Biochemist: The target is the DNA-binding response regulator MtrA: MHEDLKRILYLEDVEEIAEIGLMALEDMGAFLVKHCATGQEAIDAFTTFKPQLCLFDVMLPDISGLDVLKAIRAMPEGRNVPVVFMTAKAQSHEQELYRECGAIDVIVKPFNPLRLSDEVKALWAQHNESQNPTALSA

The starting nanobody, numbered sequentially along its chain, is: QLQLVESGGGLVQAGGSLRLSCTASGSTRSDGWFRQGPGKEREFVASIDWSSGSTYYADSVKGRFTISRDNAKNTLYLQMNSLKSEDTAVYYCAAAVRVSELHLTFHWGKGTRVTVSS

Predicted starting complex, target first:
Amino acid sequence: MHEDLKRILYLEDVEEIAEIGLMALEDMGAFLVKHCATGQEAIDAFTTFKPQLCLFDVMLPDISGLDVLKAIRAMPEGRNVPVVFMTAKAQSHEQELYRECGAIDVIVKPFNPLRLSDEVKALWAQHNESQNPTALSA
Amino acid sequence: QLQLVESGGGLVQAGGSLRLSCTASGSTRSDGWFRQGPGKEREFVASIDWSSGSTYYADSVKGRFTISRDNAKNTLYLQMNSLKSEDTAVYYCAAAVRVSELHLTFHWGKGTRVTVSS
């Protein structure tokens, strides 16, 4: 039985976008969200907040979202936590790069705030199925 | 310029039904319903995906409320059945509106009041 998604680490540096993302995730999705405006804040918060899923903007003021992913993966607590990137880059080649770097998927910006929580729930469900490959092999 | 106008609110007894409507002007359409109860934050009620037609509901209203659209009239509906006192709120329709290349935001209607008496 898979755990329901509750705790999300949300990394978005633009305040107005973050406010909309928080409404979409907290009010609509009923998630518990830790919002960080810089990559370093997200790294510092990770072990205390213990997110089940990370939702990271790629372009940040201090370091890239890819650098944050790398730092998270270096922590024992962060080795298996799914990371989803948010990017303006819609081309499949660039999205494949993010997956090769260890993200489970990509959400293309601009996100629709009325749909974001559903997208995140779907990615969480998909991730949980991939963590049980013997249940799907036949 | 986008205008969202809700209607259909009113006073109803618990267990009753109401249907809310939201008519949008301009080129943008409303995709969701929110509500704000007395002394509470605005909360999500229901949404419908324009492209797929898929619907999503807050847990508190699942099985009682149904969202739908009439595309010819550019009108969004919320059918509310089995109403409870906790459903008392001002109901707002909402649209996702592009602010910039990377940013969509909510645009809200003026709201329509629903009061559920016991």

Structural biologist: However plausible they seem, the structures and binding effects here are all computed predictions, not measurements.

Biochemist: With the starting design as the reference, does Asp49→Trp in the binder's CDR2 loop hurt binding?

Structural biologist: The reference has no reliable placement on MtrA, so Asp49 has no known partners. Yes, the swap is predicted to hurt. With a large aromatic ring in place of the acid, the binder's position stays uncertain, so no contact explains the decline.

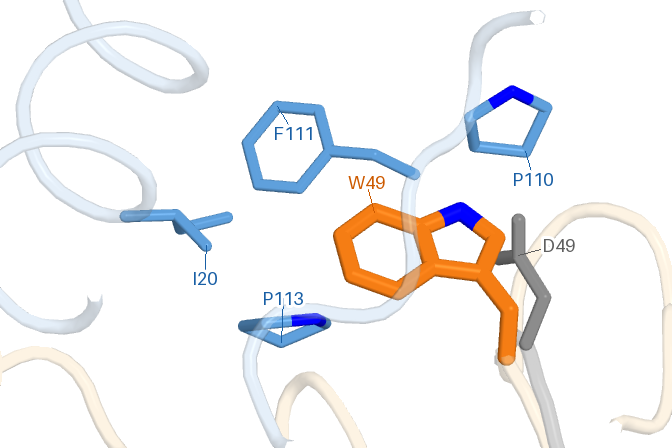
Asp49→Trp near target Ile20, Pro110, Phe111 and Pro113, with the old binder overlaid on the new pose, the old side chain gray, the new one orange and target residues blue. Here and below, any dashes link polar atoms that lie close in one sampled model; a bond that most other predictions lack is treated as absent in the text.

Biochemist: Does Gly32→Ser, at the end of the binder's CDR1, undermine the reference?

Structural biologist: Gly32's contacts are equally uncertain. Yes, the swap undermines predicted binding. Serine adds a small polar group and restricts the backbone, but the mutant has no dependable pose from which to read a cause.

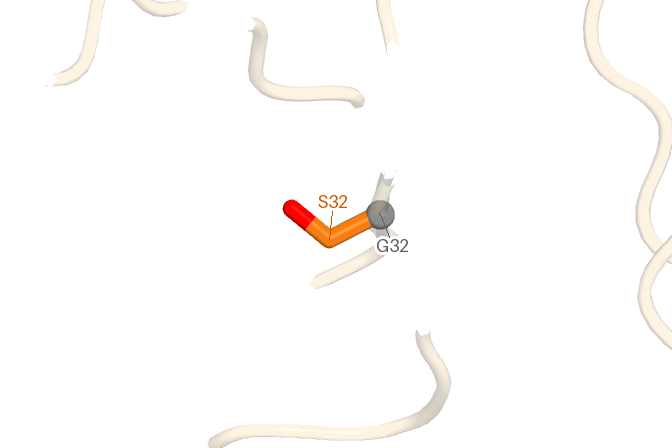
Gly32→Ser, with the old binder overlaid on the new pose and no target residue near enough to draw.

Biochemist: If we introduce Arg98→Tyr in the binder's CDR3, should we expect improvement?

Structural biologist: I can't assign Arg98 a partner in the reference. No, expect a decline. Trading its positive charge for an aromatic ring leaves the binding mode unresolved.

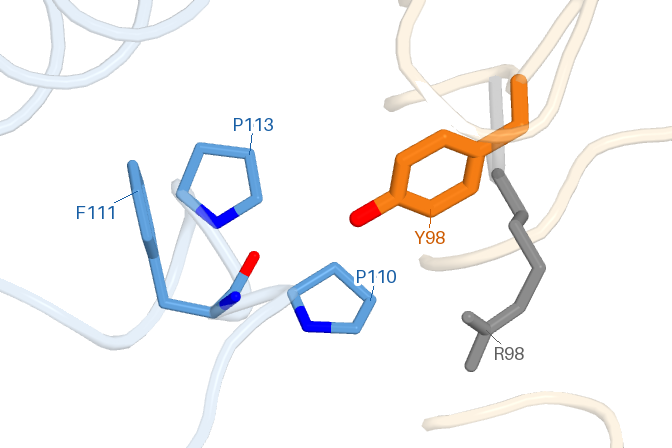
Arg98→Tyr with target Pro110, Phe111 and Pro113.

Biochemist: What would you expect from Asp49→Ala in the binder?

Structural biologist: This is the same CDR2 aspartate with undefined contacts. Expect weaker binding, likely. The pose is still unsettled. Both a small and a large replacement do worse, which suggests that removing this charge is no remedy in itself.

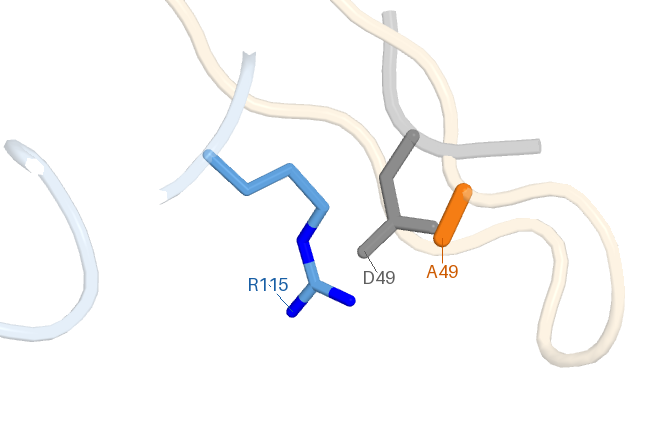
Asp49→Ala with target Arg115.

Biochemist: If Leu102→Trp is the only difference from the reference, does binding stay the same?

Structural biologist: Leu102 lies in the binder's CDR3, with no contacts I can trust. No, predicted binding decreases. The bulkier hydrophobic side chain brings no convincing pose, so the reason stays open.

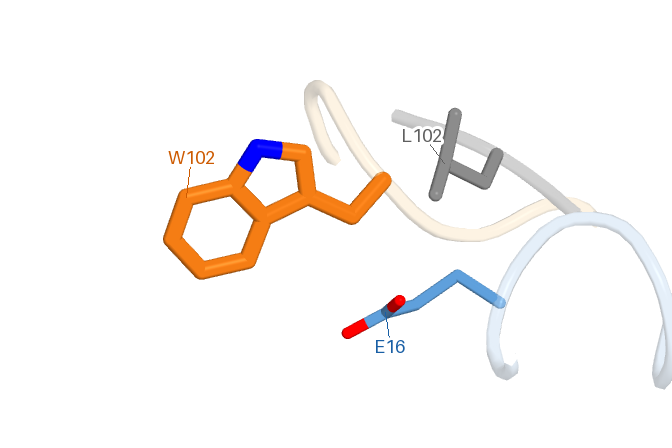
Leu102→Trp near target Glu16, with the old binder overlaid on the new pose.

Biochemist: What consequence does Gly32→Met have for the binder?

Structural biologist: That returns to the glycine ending CDR1, whose partners are unknown. Modelled binding becomes weaker. Like serine, the long, nonpolar methionine fails to settle the nanobody on a site.

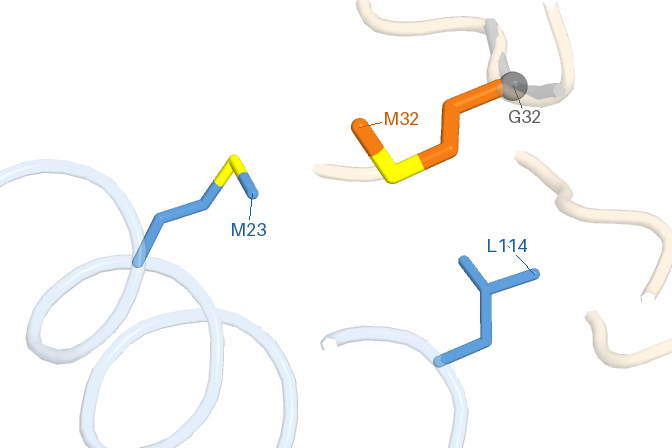
Gly32→Met near target Met23 and Leu114, with the old binder overlaid on the new pose.

Biochemist: Does His103→Leu, in the binder's CDR3, hurt binding?

Structural biologist: His103 has no assignable contacts either. No, it helps predicted binding greatly, and this mutant becomes the reference. The nanobody now takes a well-defined pose, with Leu103 against Glu16, Ile17 and Ile20 on a target helix. Leucine probably suits the two isoleucines and the carbon stem of the glutamate better than the more polar histidine does, giving the loop an anchor.

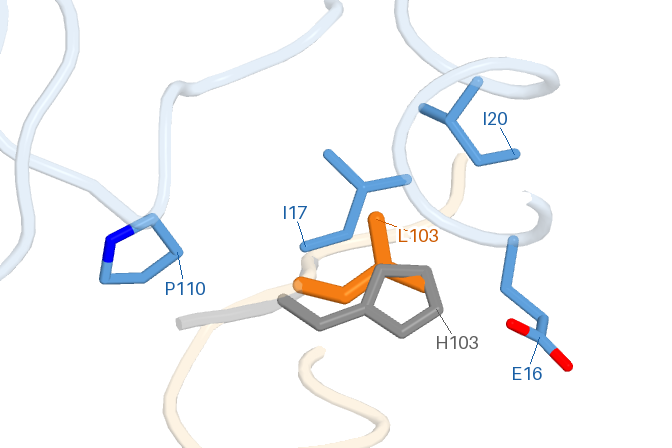
His103→Leu with target Glu16, Ile17, Ile20 and Pro110.

Biochemist: Does Gly32→Val undermine what this reference already does well?

Structural biologist: Binder Gly32 now just grazes target Leu114. Yes, the swap severely undermines predicted binding. Val32 does press against Leu114, but the pose shifts. Binder Ser30 loses its hydrogen bond to target Asn112, while binder Phe34 and Leu102 lose their contacts with target Leu114 and Ala88, respectively. There seems to be too little room for a branched side chain, so the local gain disrupts the wider fit.

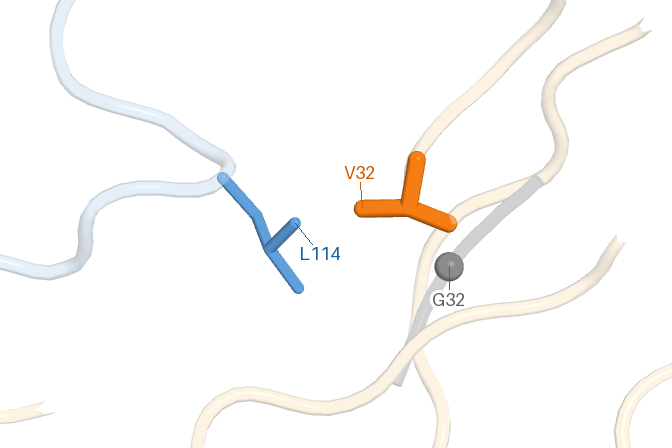
Gly32→Val with target Leu114.

Biochemist: If we introduce Leu103→Phe, should we expect the binder to improve?

Structural biologist: Leu103 rests on target Glu16, Ile17 and Ile20. No, expect a decline. Phenylalanine reaches the same residues, but its binder neighbor Leu102 comes away from target Ala88. The larger, flat ring may nudge the loop, which would mean that shape matters here as well as hydrophobicity.

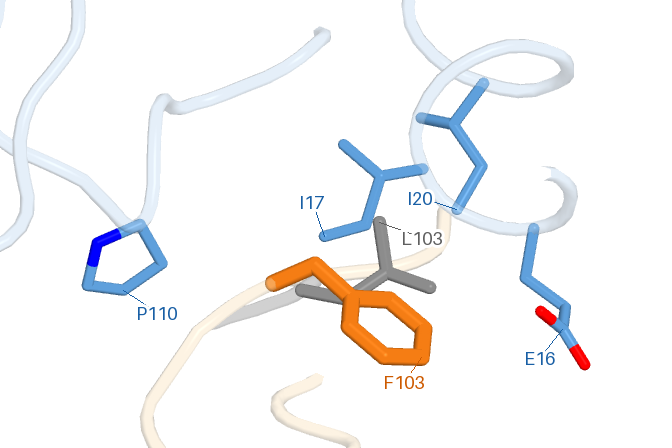
Leu103→Phe with target Glu16, Ile17, Ile20 and Pro110.

Biochemist: What would you expect if Ser30→Val is applied to the binder's CDR1?

Structural biologist: Ser30 forms a hydrogen bond with Asn112 in a target loop. Expect weaker binding, likely. Valine has no hydroxyl and makes no lasting target contact. Binder Phe106 picks up target Ala24, but binder Leu102 loses target Ala88. I infer that the added packing cannot make up for that loss and the missing hydrogen bond.

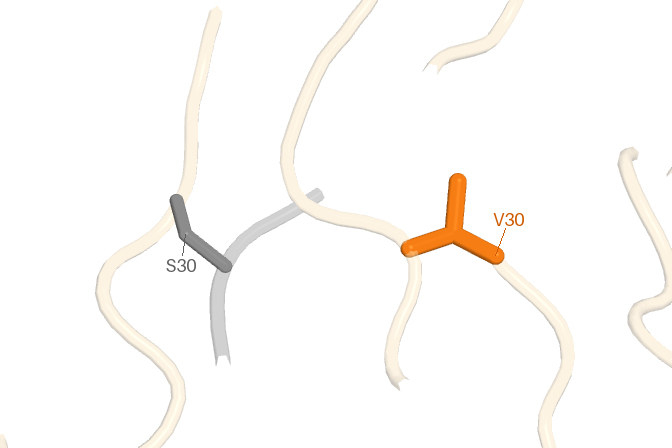
Ser30→Val, with the old binder overlaid on the new pose and no target residue near enough to draw.

Biochemist: If Phe106→Ile is the only difference from the reference, does binding stay the same?

Structural biologist: Phe106, late in the binder's CDR3, touches target Ile20, Met23, Met28 and Pro113. No, predicted binding increases, and the new reference carries Ile106 along with Leu103. Isoleucine keeps target Met23, Met28 and Pro113, gives up Ile20 and gains Leu114. The patch is nonpolar, and a compact aliphatic side chain may fit between its helix and loop more comfortably than a ring.

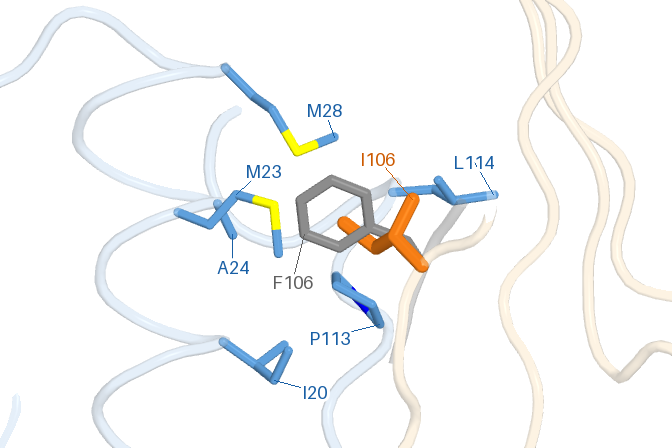
Phe106→Ile with target Ile20, Met23, Ala24, Met28, Pro113 and Leu114.

Biochemist: What consequence does Tyr56→Trp have, at the far end of the binder's CDR2?

Structural biologist: Tyr56 lies against Arg115 in a target loop. Predicted binding becomes weaker. Tryptophan keeps that contact, as aromatic rings often pair well with arginine. Elsewhere, binder Ala96 loses target Pro113 and Leu114, while binder Ala94 gains Leu114. The bigger ring perhaps alters how the nanobody sits on that loop.

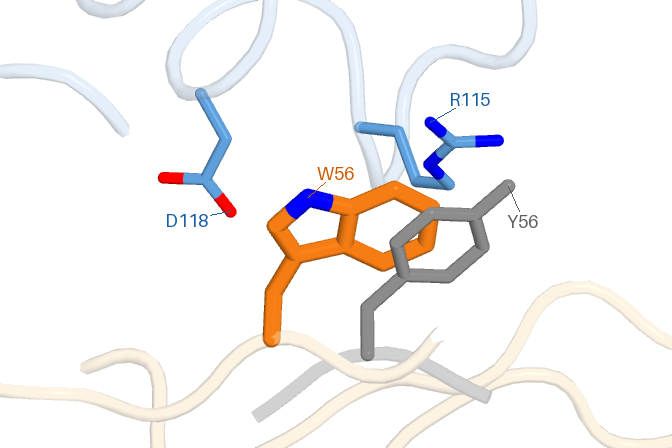
Tyr56→Trp with target Arg115 and Asp118.

Biochemist: Does Leu104→Tyr, in the binder's CDR3, hurt binding?

Structural biologist: Leu104 nestles against target Pro110, Asn112 and Pro113. Yes, it hurts in the prediction. Tyrosine keeps both prolines but meets target Phe111 instead of Asn112, and binder Ser30 loses its hydrogen bond to that asparagine. The longer side chain probably disturbs the spot where CDR1 and CDR3 share a partner.

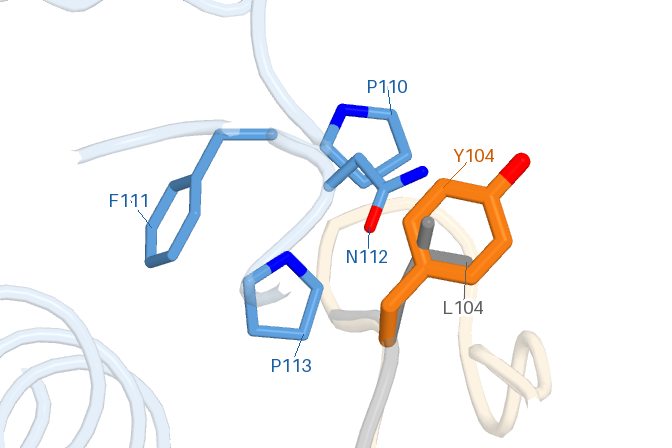
Leu104→Tyr with target Pro110, Phe111, Asn112 and Pro113.

Biochemist: Does Asp31→Met, in the binder's CDR1, undermine what the reference does well?

Structural biologist: Asp31 only brushes target Leu114. No, the swap is predicted to build on it, and Met31 joins the reference. Methionine also makes only glancing contact with Leu114. Binder Thr105 gains target Ile20, while binder Ile106 loses target Leu114. These contacts don't clearly explain the gain, though removing a charge beside a nonpolar surface may help.

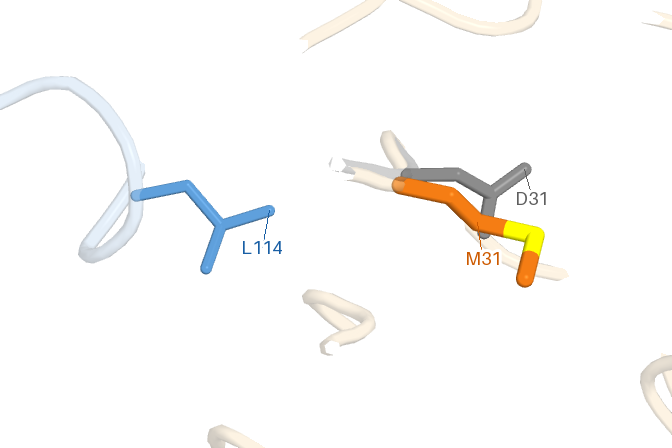
Asp31→Met with target Leu114.

Biochemist: If we introduce Leu103→Lys, should we expect the binder to improve?

Structural biologist: Leu103 still sits against target Glu16, Ile17 and Ile20. No, expect a steep decline. Lysine lies along Glu16 and forms a salt bridge with it, but loses both isoleucines. The charge pair apparently cannot repay the lost hydrophobic packing.

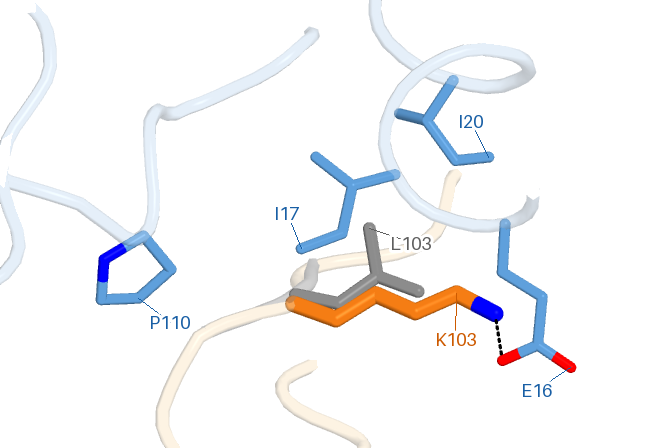
Leu103→Lys with target Glu16, Ile17, Ile20 and Pro110.

Biochemist: Which design ranks best overall?

Structural biologist: The one combining Asp31→Met, His103→Leu and Phe106→Ile. It is predicted to bind far better than the start, with a confidently modelled interface. Its sequence is: QLQLVESGGGLVQAGGSLRLSCTASGSTRSMGWFRQGPGKEREFVASIDWSSGSTYYADSVKGRFTISRDNAKNTLYLQMNSLKSEDTAVYYCAAAVRVSELLLTIHWGKGTRVTVSS

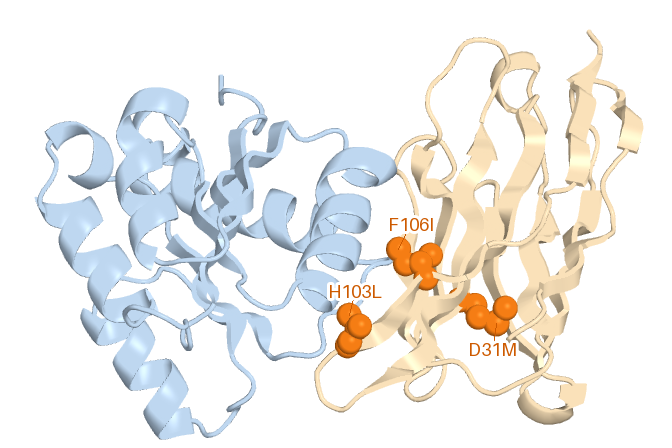
The whole final complex, with the target pale blue, the binder pale orange and the side chains that differ from the start as orange spheres.

Biochemist: So what does this target want from a binder?

Structural biologist: The predictions favor a mostly nonpolar surface covering the target's stretch from Glu16 to Met28 and its loop from Pro110 to Arg115. Medium-sized aliphatic side chains in CDR3 carry much of it. Binder Leu103 has the largest effect, lying on target Glu16, Ile17 and Ile20. Binder Leu104 covers target Pro110, Asn112 and Pro113, and binder Ile106 meets target Met23, Met28 and Pro113. Each outranks the aromatic alternative at its position.

Around that core, the models favor a binder with serine at 30 to hydrogen-bond with target Asn112, tyrosine over tryptophan at 56 against target Arg115, methionine over aspartate at 31, and glycine at 32. Binder Phe34, Ala96, Arg98, Leu102, Thr105 and Trp108 complete the packing. The swaps at binder positions 49, 98 and 102 say less, because they come from designs without a reliable pose.

The predictions argue against lysine or histidine at binder position 103, valine at 30 or 32, and extra bulk that keeps its local contacts while costing others across the interface.